User: The target is an antitoxin VbhA domain-containing protein from Pseudonocardiaceae.

Target sequence: MAEKSGPDLAELTQQYRAATAALGEARDALADGIRDAYAAGMRQADIVRGIDHEWSGEYVRKILKADRSEV

Starting nanobody, numbered sequentially along the chain: EVQLVESGGGVVQPGGSLRLSCAASGSISNIRLMAWYRQAPGKQRELVALILPSNRPLSADSVKGRFTISRVNAKDTVYLQMNSLRPEDTALYYCYMFGKRGGERIEYWGQGTLVTVSS

Predicted complex (target, then binder):
Amino acid sequence: MAEKSGPDLAELTQQYRAATAALGEARDALADGIRDAYAAGMRQADIVRGIDHEWSGEYVRKILKADRSEV
Amino acid sequence: EVQLVESGGGVVQPGGSLRLSCAASGSISNIRLMAWYRQAPGKQRELVALILPSNRPLSADSVKGRFTISRVNAKDTVYLQMNSLRPEDTALYYCYMFGKRGGERIEYWGQGTLVTVSS
């Protein structure tokens, strides 16, 4: 029966978890890239334009000004 | 010991084009950024364009729409395509790469290639 061979929920859950982890890594890498670009002398407005406004100028500013040992 | 070697500089008329190339003599671990800077006589060195590991190019407003940075993923090679050149683009152009080795930040600079836009 086609229903008995339907989606494996354990496999689908694993796929979902892998995608979520990959997104987290991509977000961290983008934030690091923004910090590296700013340190290299790129202006904030040019950074926001260069990431196609994926993140707002306000959020980019927060990333650049975050006070954290976790940076 | 890795060295950056630029090429492609020269003399060109306003409105012309040049393509700068920069190759690393070996592999650079964990490259975080590749960039082009320029320095005109009597002025401070300024960032022109950079490219991130995701191949995302960013450029300074002064060259937006005219200069394009790109890289070859299989090599530590970066290019700067310069179109619609103006006399104010005359400068010594430096290749720059930044990477990490063992957690240590390591910067590499090229010797520079001269671009002269003569009216």
């Amino acid at each position: 029966m086609a229903e008995k061979s339907g989606p494996d929920l354990a496999e689908l859950t694993q796929q979902y978890r892998a995608a979520t982890a990959a997104l987290g890594e991509a977000r961290d890498a983008l934030a690091d890239g923004i910090r590296d670009a700013y340190a290299a002398g790129m202006r904030q407005a040019d950074i926001v334009r260069g990431i196609d406004h994926e993140w707002s100028g306000e959020y980019v500013r927060k990333i650049l000004k975050a006070d954290r040992s976790e940076v | 010991e890795v060295q950056l070697v630029e090429s492609g500089g020269g003399v060109v008329q306003p409105g012309g084009s040049l393509r700068l190339s920069c190759a690393a003599s070996g592999s650079i671990s964990n490259i975080r950024l590749m960039a082009w800077y320029r320095q005109a006589p009597g002025k401070q060195r300024e960032l022109v364009a950079l490219i991130l590991p995701s191949n995302r190019p960013l450029s300074a407003d002064s060259v937006k729409g005219r200069f394009t940075i790109s890289r070859v993923n299989a090599k530590d090679t970066v290019y700067l395509q310069m179109n619609s050149l103006r006399p104010e683009d005359t400068a010594l152009y430096y290749c720059y790469m930044f990477g990490k080795r063992g957690g240590e930040r390591i910067e590499y600079w090229g010797q520079g290639t001269l671009v002269t836009v003569s009216s």

Reply: All structures and effects on binding described here are computed predictions, not measurements.

User: The first trial is R32→L/R56→Y. Binder R32, in CDR1, forms a salt bridge with target D36, while R56, in CDR2, pairs with target D52 and hydrogen-bonds to the target's G50 backbone. What happens?

Reply: The variant scores far below the starting sequence, which stays as the parent sequence. No reliable binding arrangement emerges. Removing positive charge opposite target D36 or adding a ring at binder position 56 may be costly, but the effects of the replacements cannot be separated.

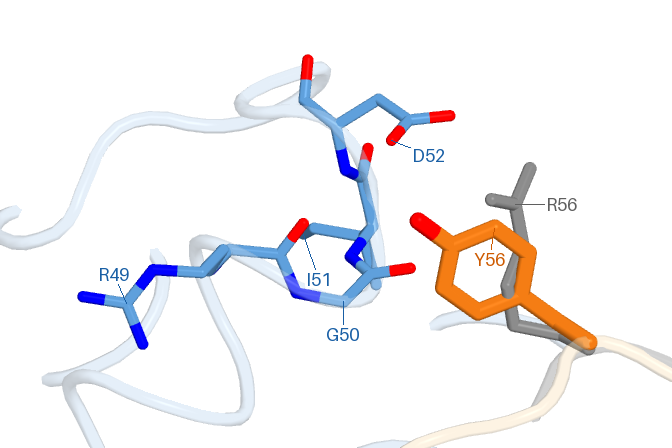
R56→Y, overlaid on the earlier design's pose near target R49, G50, I51 and D52, with the old side chain gray, the new one orange and target residues blue. The close-ups each come from a single predicted structure, whose polar contacts are dashed; the discussion ignores those that don't recur across predictions.

User: What about L52→Q/F98→N? Binder L52, in CDR2, rests against target G33, and F98, in CDR3, against target D36.

Reply: This pair scores below the parent sequence, and the nanobody's placement becomes uncertain. Both replacements exchange a hydrophobic side chain for a polar amide, which may cover the target helix less well.

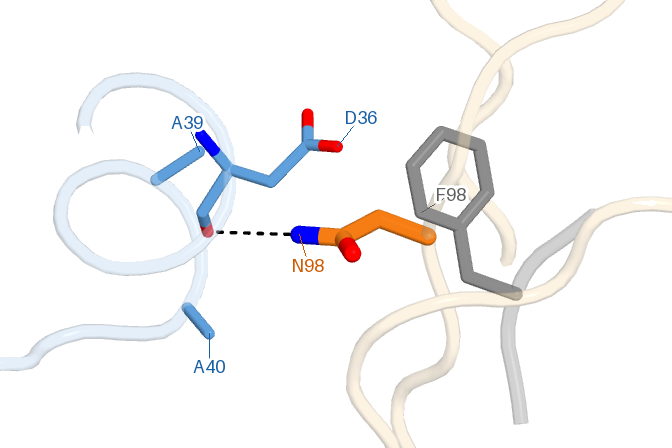
F98→N beside target D36, A39 and A40.

User: Next is L52→I/S59→F, both in CDR2. The leucine contacts target G33, and the serine grazes target M42 and D46.

Reply: It scores below the parent sequence, with no dependable model of the complex. Isoleucine branches closer to the backbone and phenylalanine adds bulk, but nothing here shows which matters.

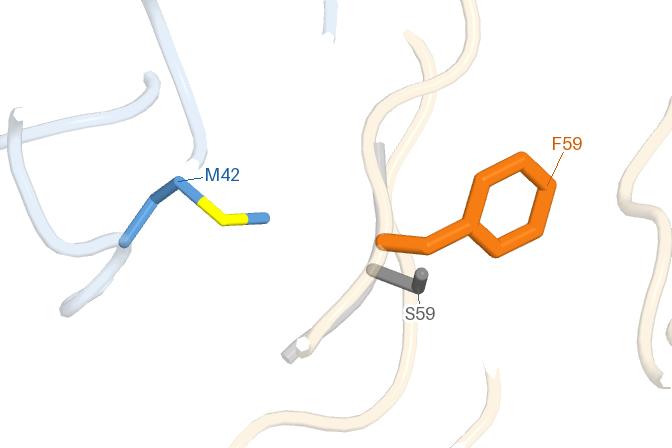
S59→F near target M42.

User: How does L58→M/F98→M fare? Binder L58, in CDR2, lies against target M42, I47 and G50, and binder F98 against target D36.

Reply: It scores above the parent sequence, so both methionines are carried forward. M58 touches target I47 and G50, and M98 keeps the contact with target D36. Flexible, unbranched side chains may settle more easily here, although no added contact explains the gain and neither replacement can take sole credit.

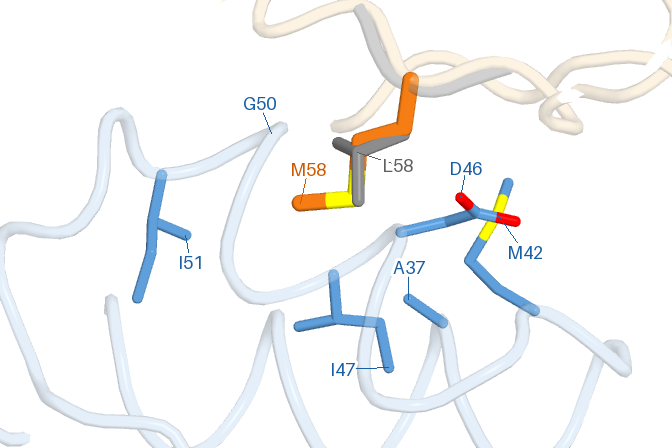
L58→M among target A37, M42, D46, I47, G50 and I51.

User: And L33→W alone? This CDR1 leucine sits against target D36 and A40.

Reply: Tryptophan scores far below the parent sequence and leaves the binding arrangement unresolved. Target D36 and A40 are one helical turn apart, and the space over them probably cannot hold a large double ring.

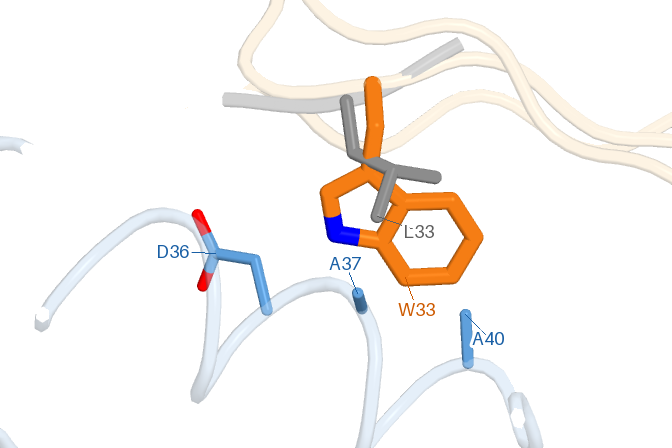
L33→W facing target D36, A37 and A40.

User: What does M98→I do to the binder methionine that leans on target D36?

Reply: The result scores below the parent sequence. I98 has no lasting target contact, and binder L33 loses target A40, although binder M58 picks up target M42. The shorter, branched isoleucine probably lacks the reach of methionine or phenylalanine.

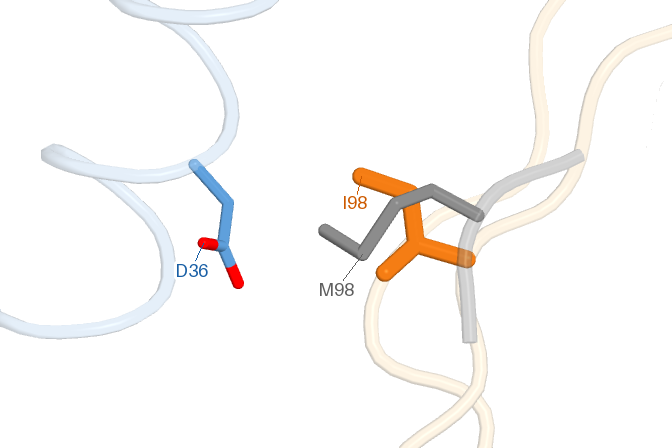
M98→I near target D36.

User: Consider R32→K/L50→Y. Binder R32 pairs with target D36, and L50, in CDR2, nestles against target A37 and M42.

Reply: Together they score far below the parent sequence, and no trustworthy complex is predicted. Lysine preserves the charge, whereas tyrosine brings a large ring to a nonpolar patch. Crowding at binder position 50 is therefore plausible, though this trial does not isolate it.

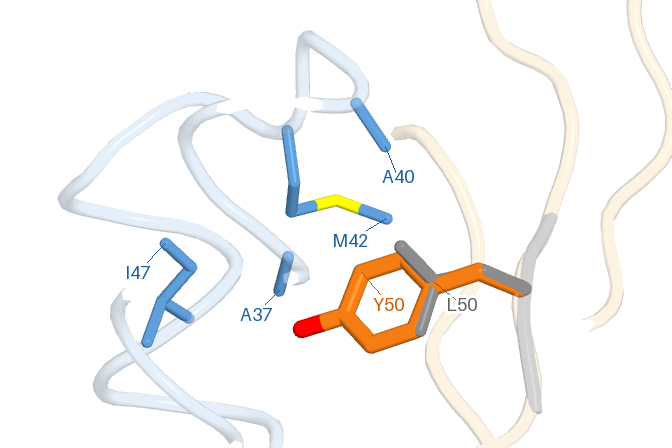
L50→Y, superimposed on the earlier design's pose, with target A37, A40, M42 and I47.

User: What about S59→F/G102→R? Binder S59 only brushes target M42 and D46, and G102, in CDR3, has no consistent contact.

Reply: This variant scores above the parent sequence and takes its place. F59 makes a backbone hydrogen bond with target R49, while R102 finds no steady partner. Binder M58 gains target M42, and framework D61 trades a backbone hydrogen bond with target D46 for a salt bridge with target R49. The gain may come from this region settling differently against the target, though a contribution from R102 cannot be excluded.

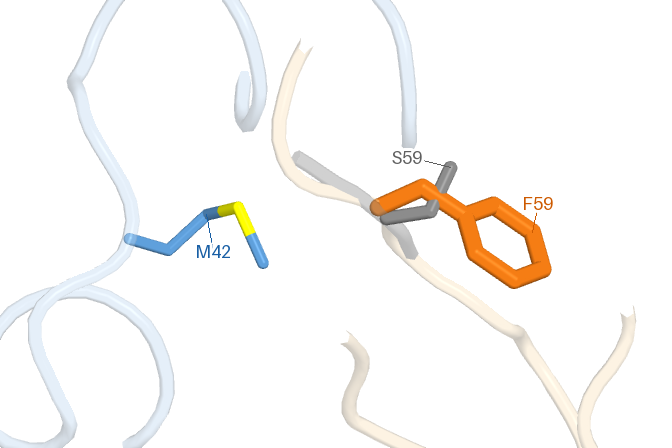
S59→F alongside target M42.

User: How does M58→L/M98→L compare? Binder M58 now meets target M42, I47 and G50, and binder M98 rests on target D36.

Reply: The two leucines score far below the parent sequence, and the model gives no firm position for the nanobody. The starting design has a defined interface with L58, so suspicion leans toward L98, which, like isoleucine, may be too short and branched to reach target D36. Either replacement could contribute, however.

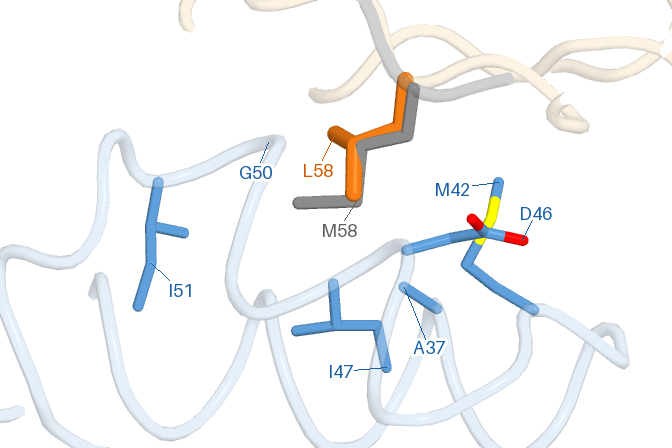
M58→L next to target A37, M42, D46, I47, G50 and I51.

User: Next comes P57→N/R105→F. Binder P57, in CDR2, lightly touches target G50, and R105, in CDR3, skims target A39.

Reply: That scores below the parent sequence. N57 remains in marginal contact with target G50, and F105 has no steady hold on the target. Binder R56 gains packing against target G50 and I51, and binder M58 against target A37, so the contacts do not explain the decline.

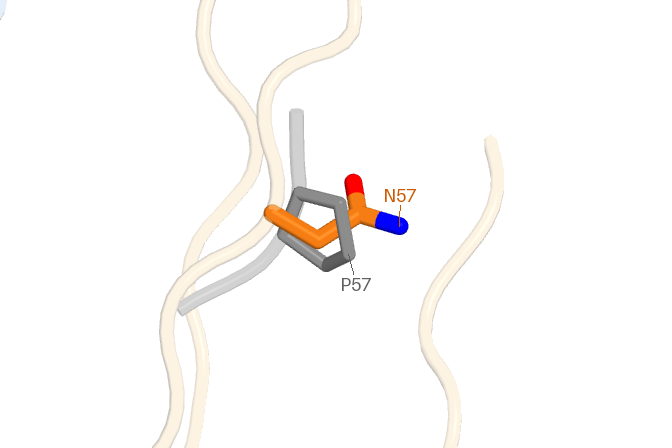
P57→N, with no target residue near enough to be drawn.

User: And R56→L alone? The binder arginine has a salt bridge to target D52 and a hydrogen bond to the target's G50 backbone.

Reply: Leucine scores above the parent sequence and is kept. Both polar links disappear, L56 only grazes target L30, G50 and I51, and binder M58 loses target G50. The contacts offer no clear reason for the gain. One possibility is that leucine suits these nonpolar neighbours, while arginine's bonds scarcely repay the cost of shedding water and immobilising a long side chain.

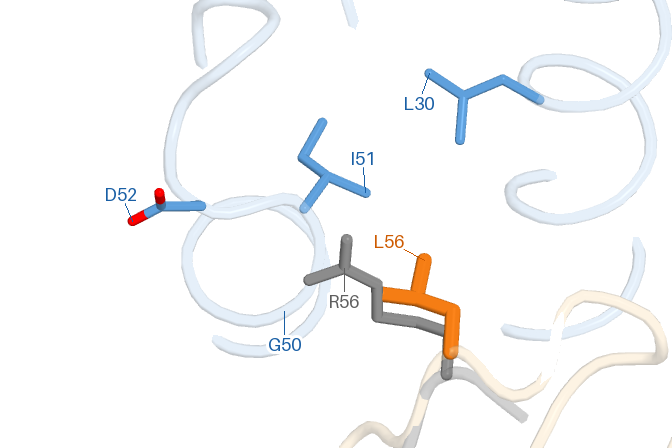
R56→L near target L30, G50, I51 and D52.

User: What happens with M58→L/F59→S? Binder M58 lies against target M42 and I47, and binder F59 has its backbone hydrogen bond with target R49.

Reply: Restoring these starting residues scores below the parent sequence. L58 meets target M42 and G50, and S59 merely brushes target M42 and D46. In the binder framework, L47 loses contact with target A40, and D61 loses its salt bridge to target R49. That bridge arrives and leaves with F59, which suggests that phenylalanine helps position this stretch, though both trials include another replacement.

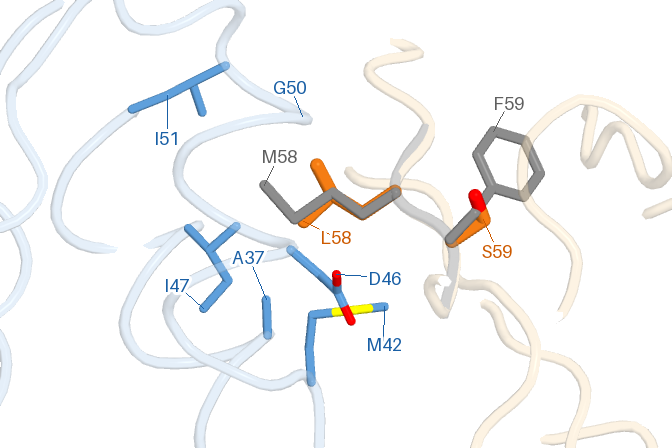
M58→L/F59→S with target A37, M42, D46, I47, G50 and I51.

User: What about R32→K by itself? The binder arginine both presses against target D36 and forms a salt bridge with it.

Reply: Lysine scores about level with the parent sequence, which retains R32. K32 makes only faint contact with target D36, but binder K100 now forms a salt bridge there, perhaps compensating. This points to tyrosine as the likelier problem in R32→K/L50→Y.

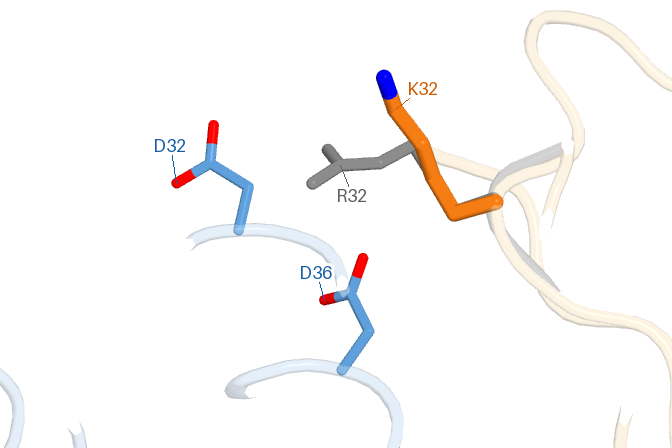
R32→K opposite target D32 and D36.

User: Next is L52→N/F59→R. Binder L52 covers target G33, and binder F59 is linked to target R49 by a backbone hydrogen bond.

Reply: The combination scores far below the parent sequence. N52 has no persistent target contact, and R59 loses the hydrogen bond and just skims target M42 and D46. Glycine leaves a flat spot on a helix that leucine probably covers better than a polar amide does, and the new arginine may be repelled by target R49. Their shares of the loss are unknown.

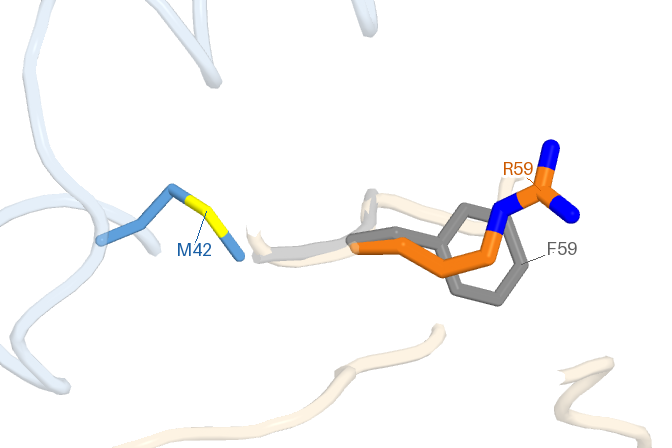
F59→R near target M42.

User: How does L50→F do alone? This binder leucine sits against target A37 and M42.

Reply: With phenylalanine, the design scores far below the parent sequence and has no reliable placement. Phenylalanine lacks tyrosine's hydroxyl, so the bulk and rigidity of the ring are the likely difficulty for both.

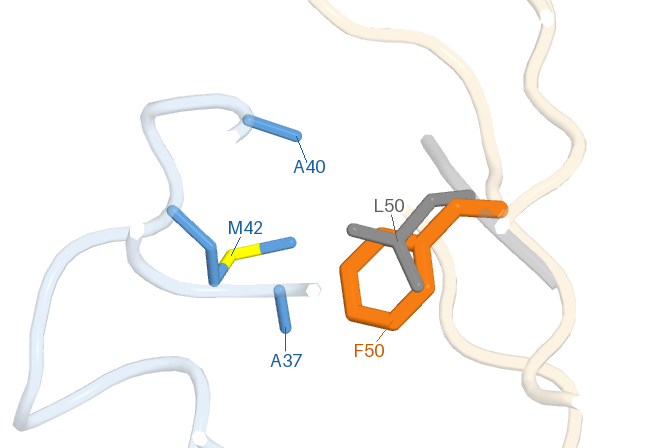
L50→F facing target A37, A40 and M42.

User: And L50→M/P57→A? Binder L50 contacts target A37 and M42, while binder P57 grazes target G50.

Reply: This scores far below the parent sequence too. M50 and A57 keep the same partners, so the contacts leave the drop unexplained. Methionine may fill the space less snugly than leucine, or losing proline may loosen CDR2. Both variants lacking P57 fall short, but neither changes it alone.

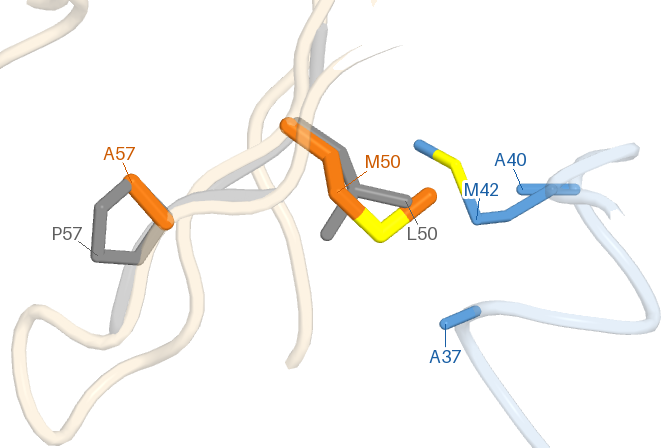
L50→M/P57→A with target A37, A40 and M42.

User: What does R32→Y do, given the binder arginine's packing and charge pairing with target D36?

Reply: Tyrosine scores below the parent sequence. Y32 still rests on target D36 but cannot form a salt bridge. Binder K100 and R105 both pair with that aspartate instead, while binder L33 loses target A40. The ring may disturb nearby packing in a way that lysine does not, and the substitute bridges apparently fail to make up for it.

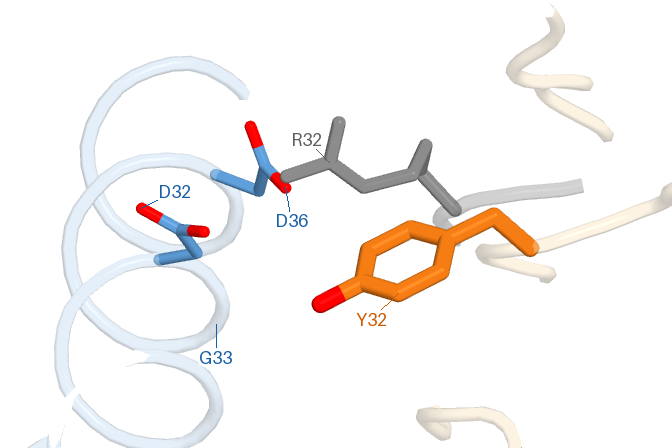
R32→Y beside target D32, G33 and D36.

User: Consider R32→A/L50→F. Binder R32 engages target D36, and binder L50 meets target A37 and M42.

Reply: The pair scores far below the parent sequence, with no convincing complex. L50→F causes a large drop by itself, so this says little about alanine, beyond its failure to rescue the design.

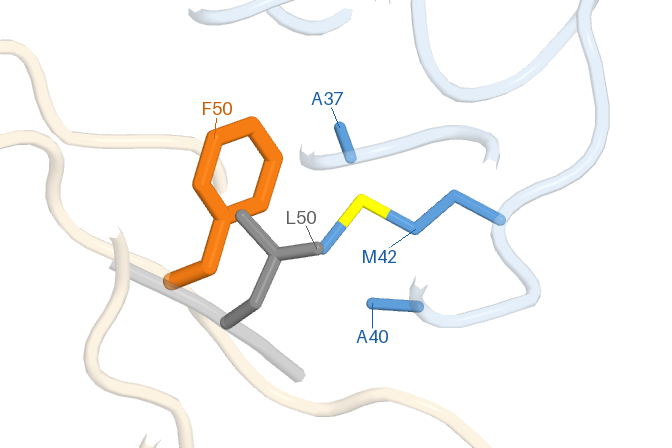
L50→F near target A37, A40 and M42.

User: What about L56→F/P57→W? Binder L56 lightly touches target L30, G50 and I51, and binder P57 brushes target G50.

Reply: It scores far below the parent sequence, and the nanobody's position is again uncertain. Two adjacent aromatic rings may crowd this edge of the interface, or the loop may need its proline. The trial cannot distinguish these explanations.

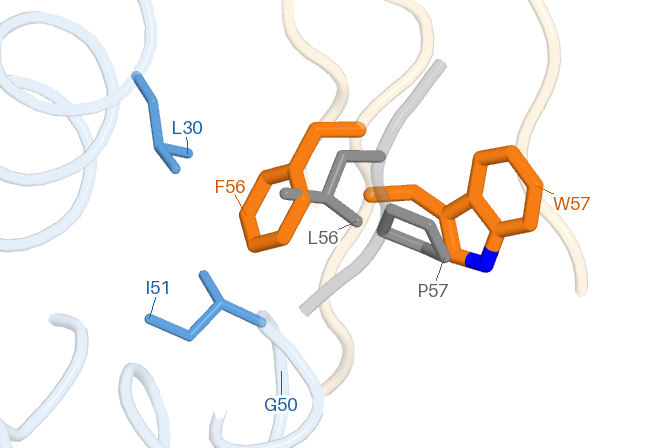
L56→F/P57→W alongside target L30, G50 and I51.

User: Which design comes out best overall?

Reply: The design carrying R56→L/L58→M/S59→F/F98→M/G102→R scores far above the starting sequence, and its interface is predicted with confidence.

Final sequence: EVQLVESGGGVVQPGGSLRLSCAASGSISNIRLMAWYRQAPGKQRELVALILPSNLPMFADSVKGRFTISRVNAKDTVYLQMNSLRPEDTALYYCYMMGKRRGERIEYWGQGTLVTVSS

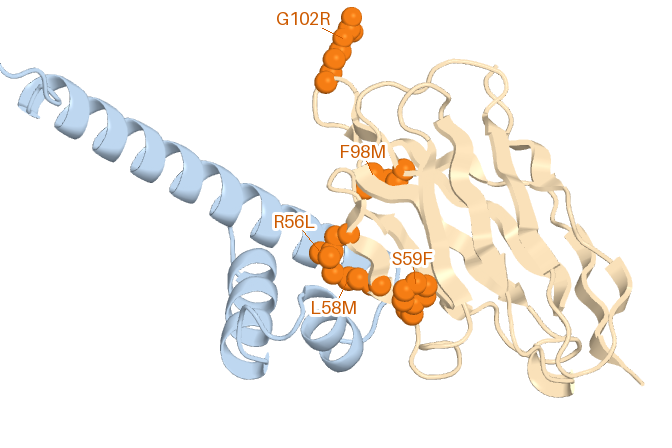
The whole final complex, with the target pale blue, the binder pale orange and side chains that differ from the start as orange spheres.

User: What does this target want from a binder?

Reply: The predictions favor medium-sized hydrophobic side chains over the target helix and the loop after it: binder L33 on target D36 and A40, binder L50 on target A37 and M42, and binder L52 on target G33. The framework contributes too, although no trial changes it. Its Y37 hydrogen-bonds to the target's A40 backbone, and its L47 covers target A40, G41 and M42.

They also favor methionine at binder positions 58 and 98, taken as a pair, reaching target M42 and I47 on one side and target D36 on the other. Binder position 32 does best with a positive side chain, arginine or lysine. Around target R49, the preferred arrangement has binder F59 making a backbone hydrogen bond and binder D61 a salt bridge. Leucine is preferred to arginine at binder position 56 despite the lost polar bonds, while the role of binder R102 remains unclear.

The predictions argue against aromatic rings at binder positions 32, 33 and 50, and against isoleucine at 98. With less certainty, because the evidence comes from paired replacements, they also argue against polar amides at 52, leucine or asparagine at 98, rings at 56 and removing the proline at 57.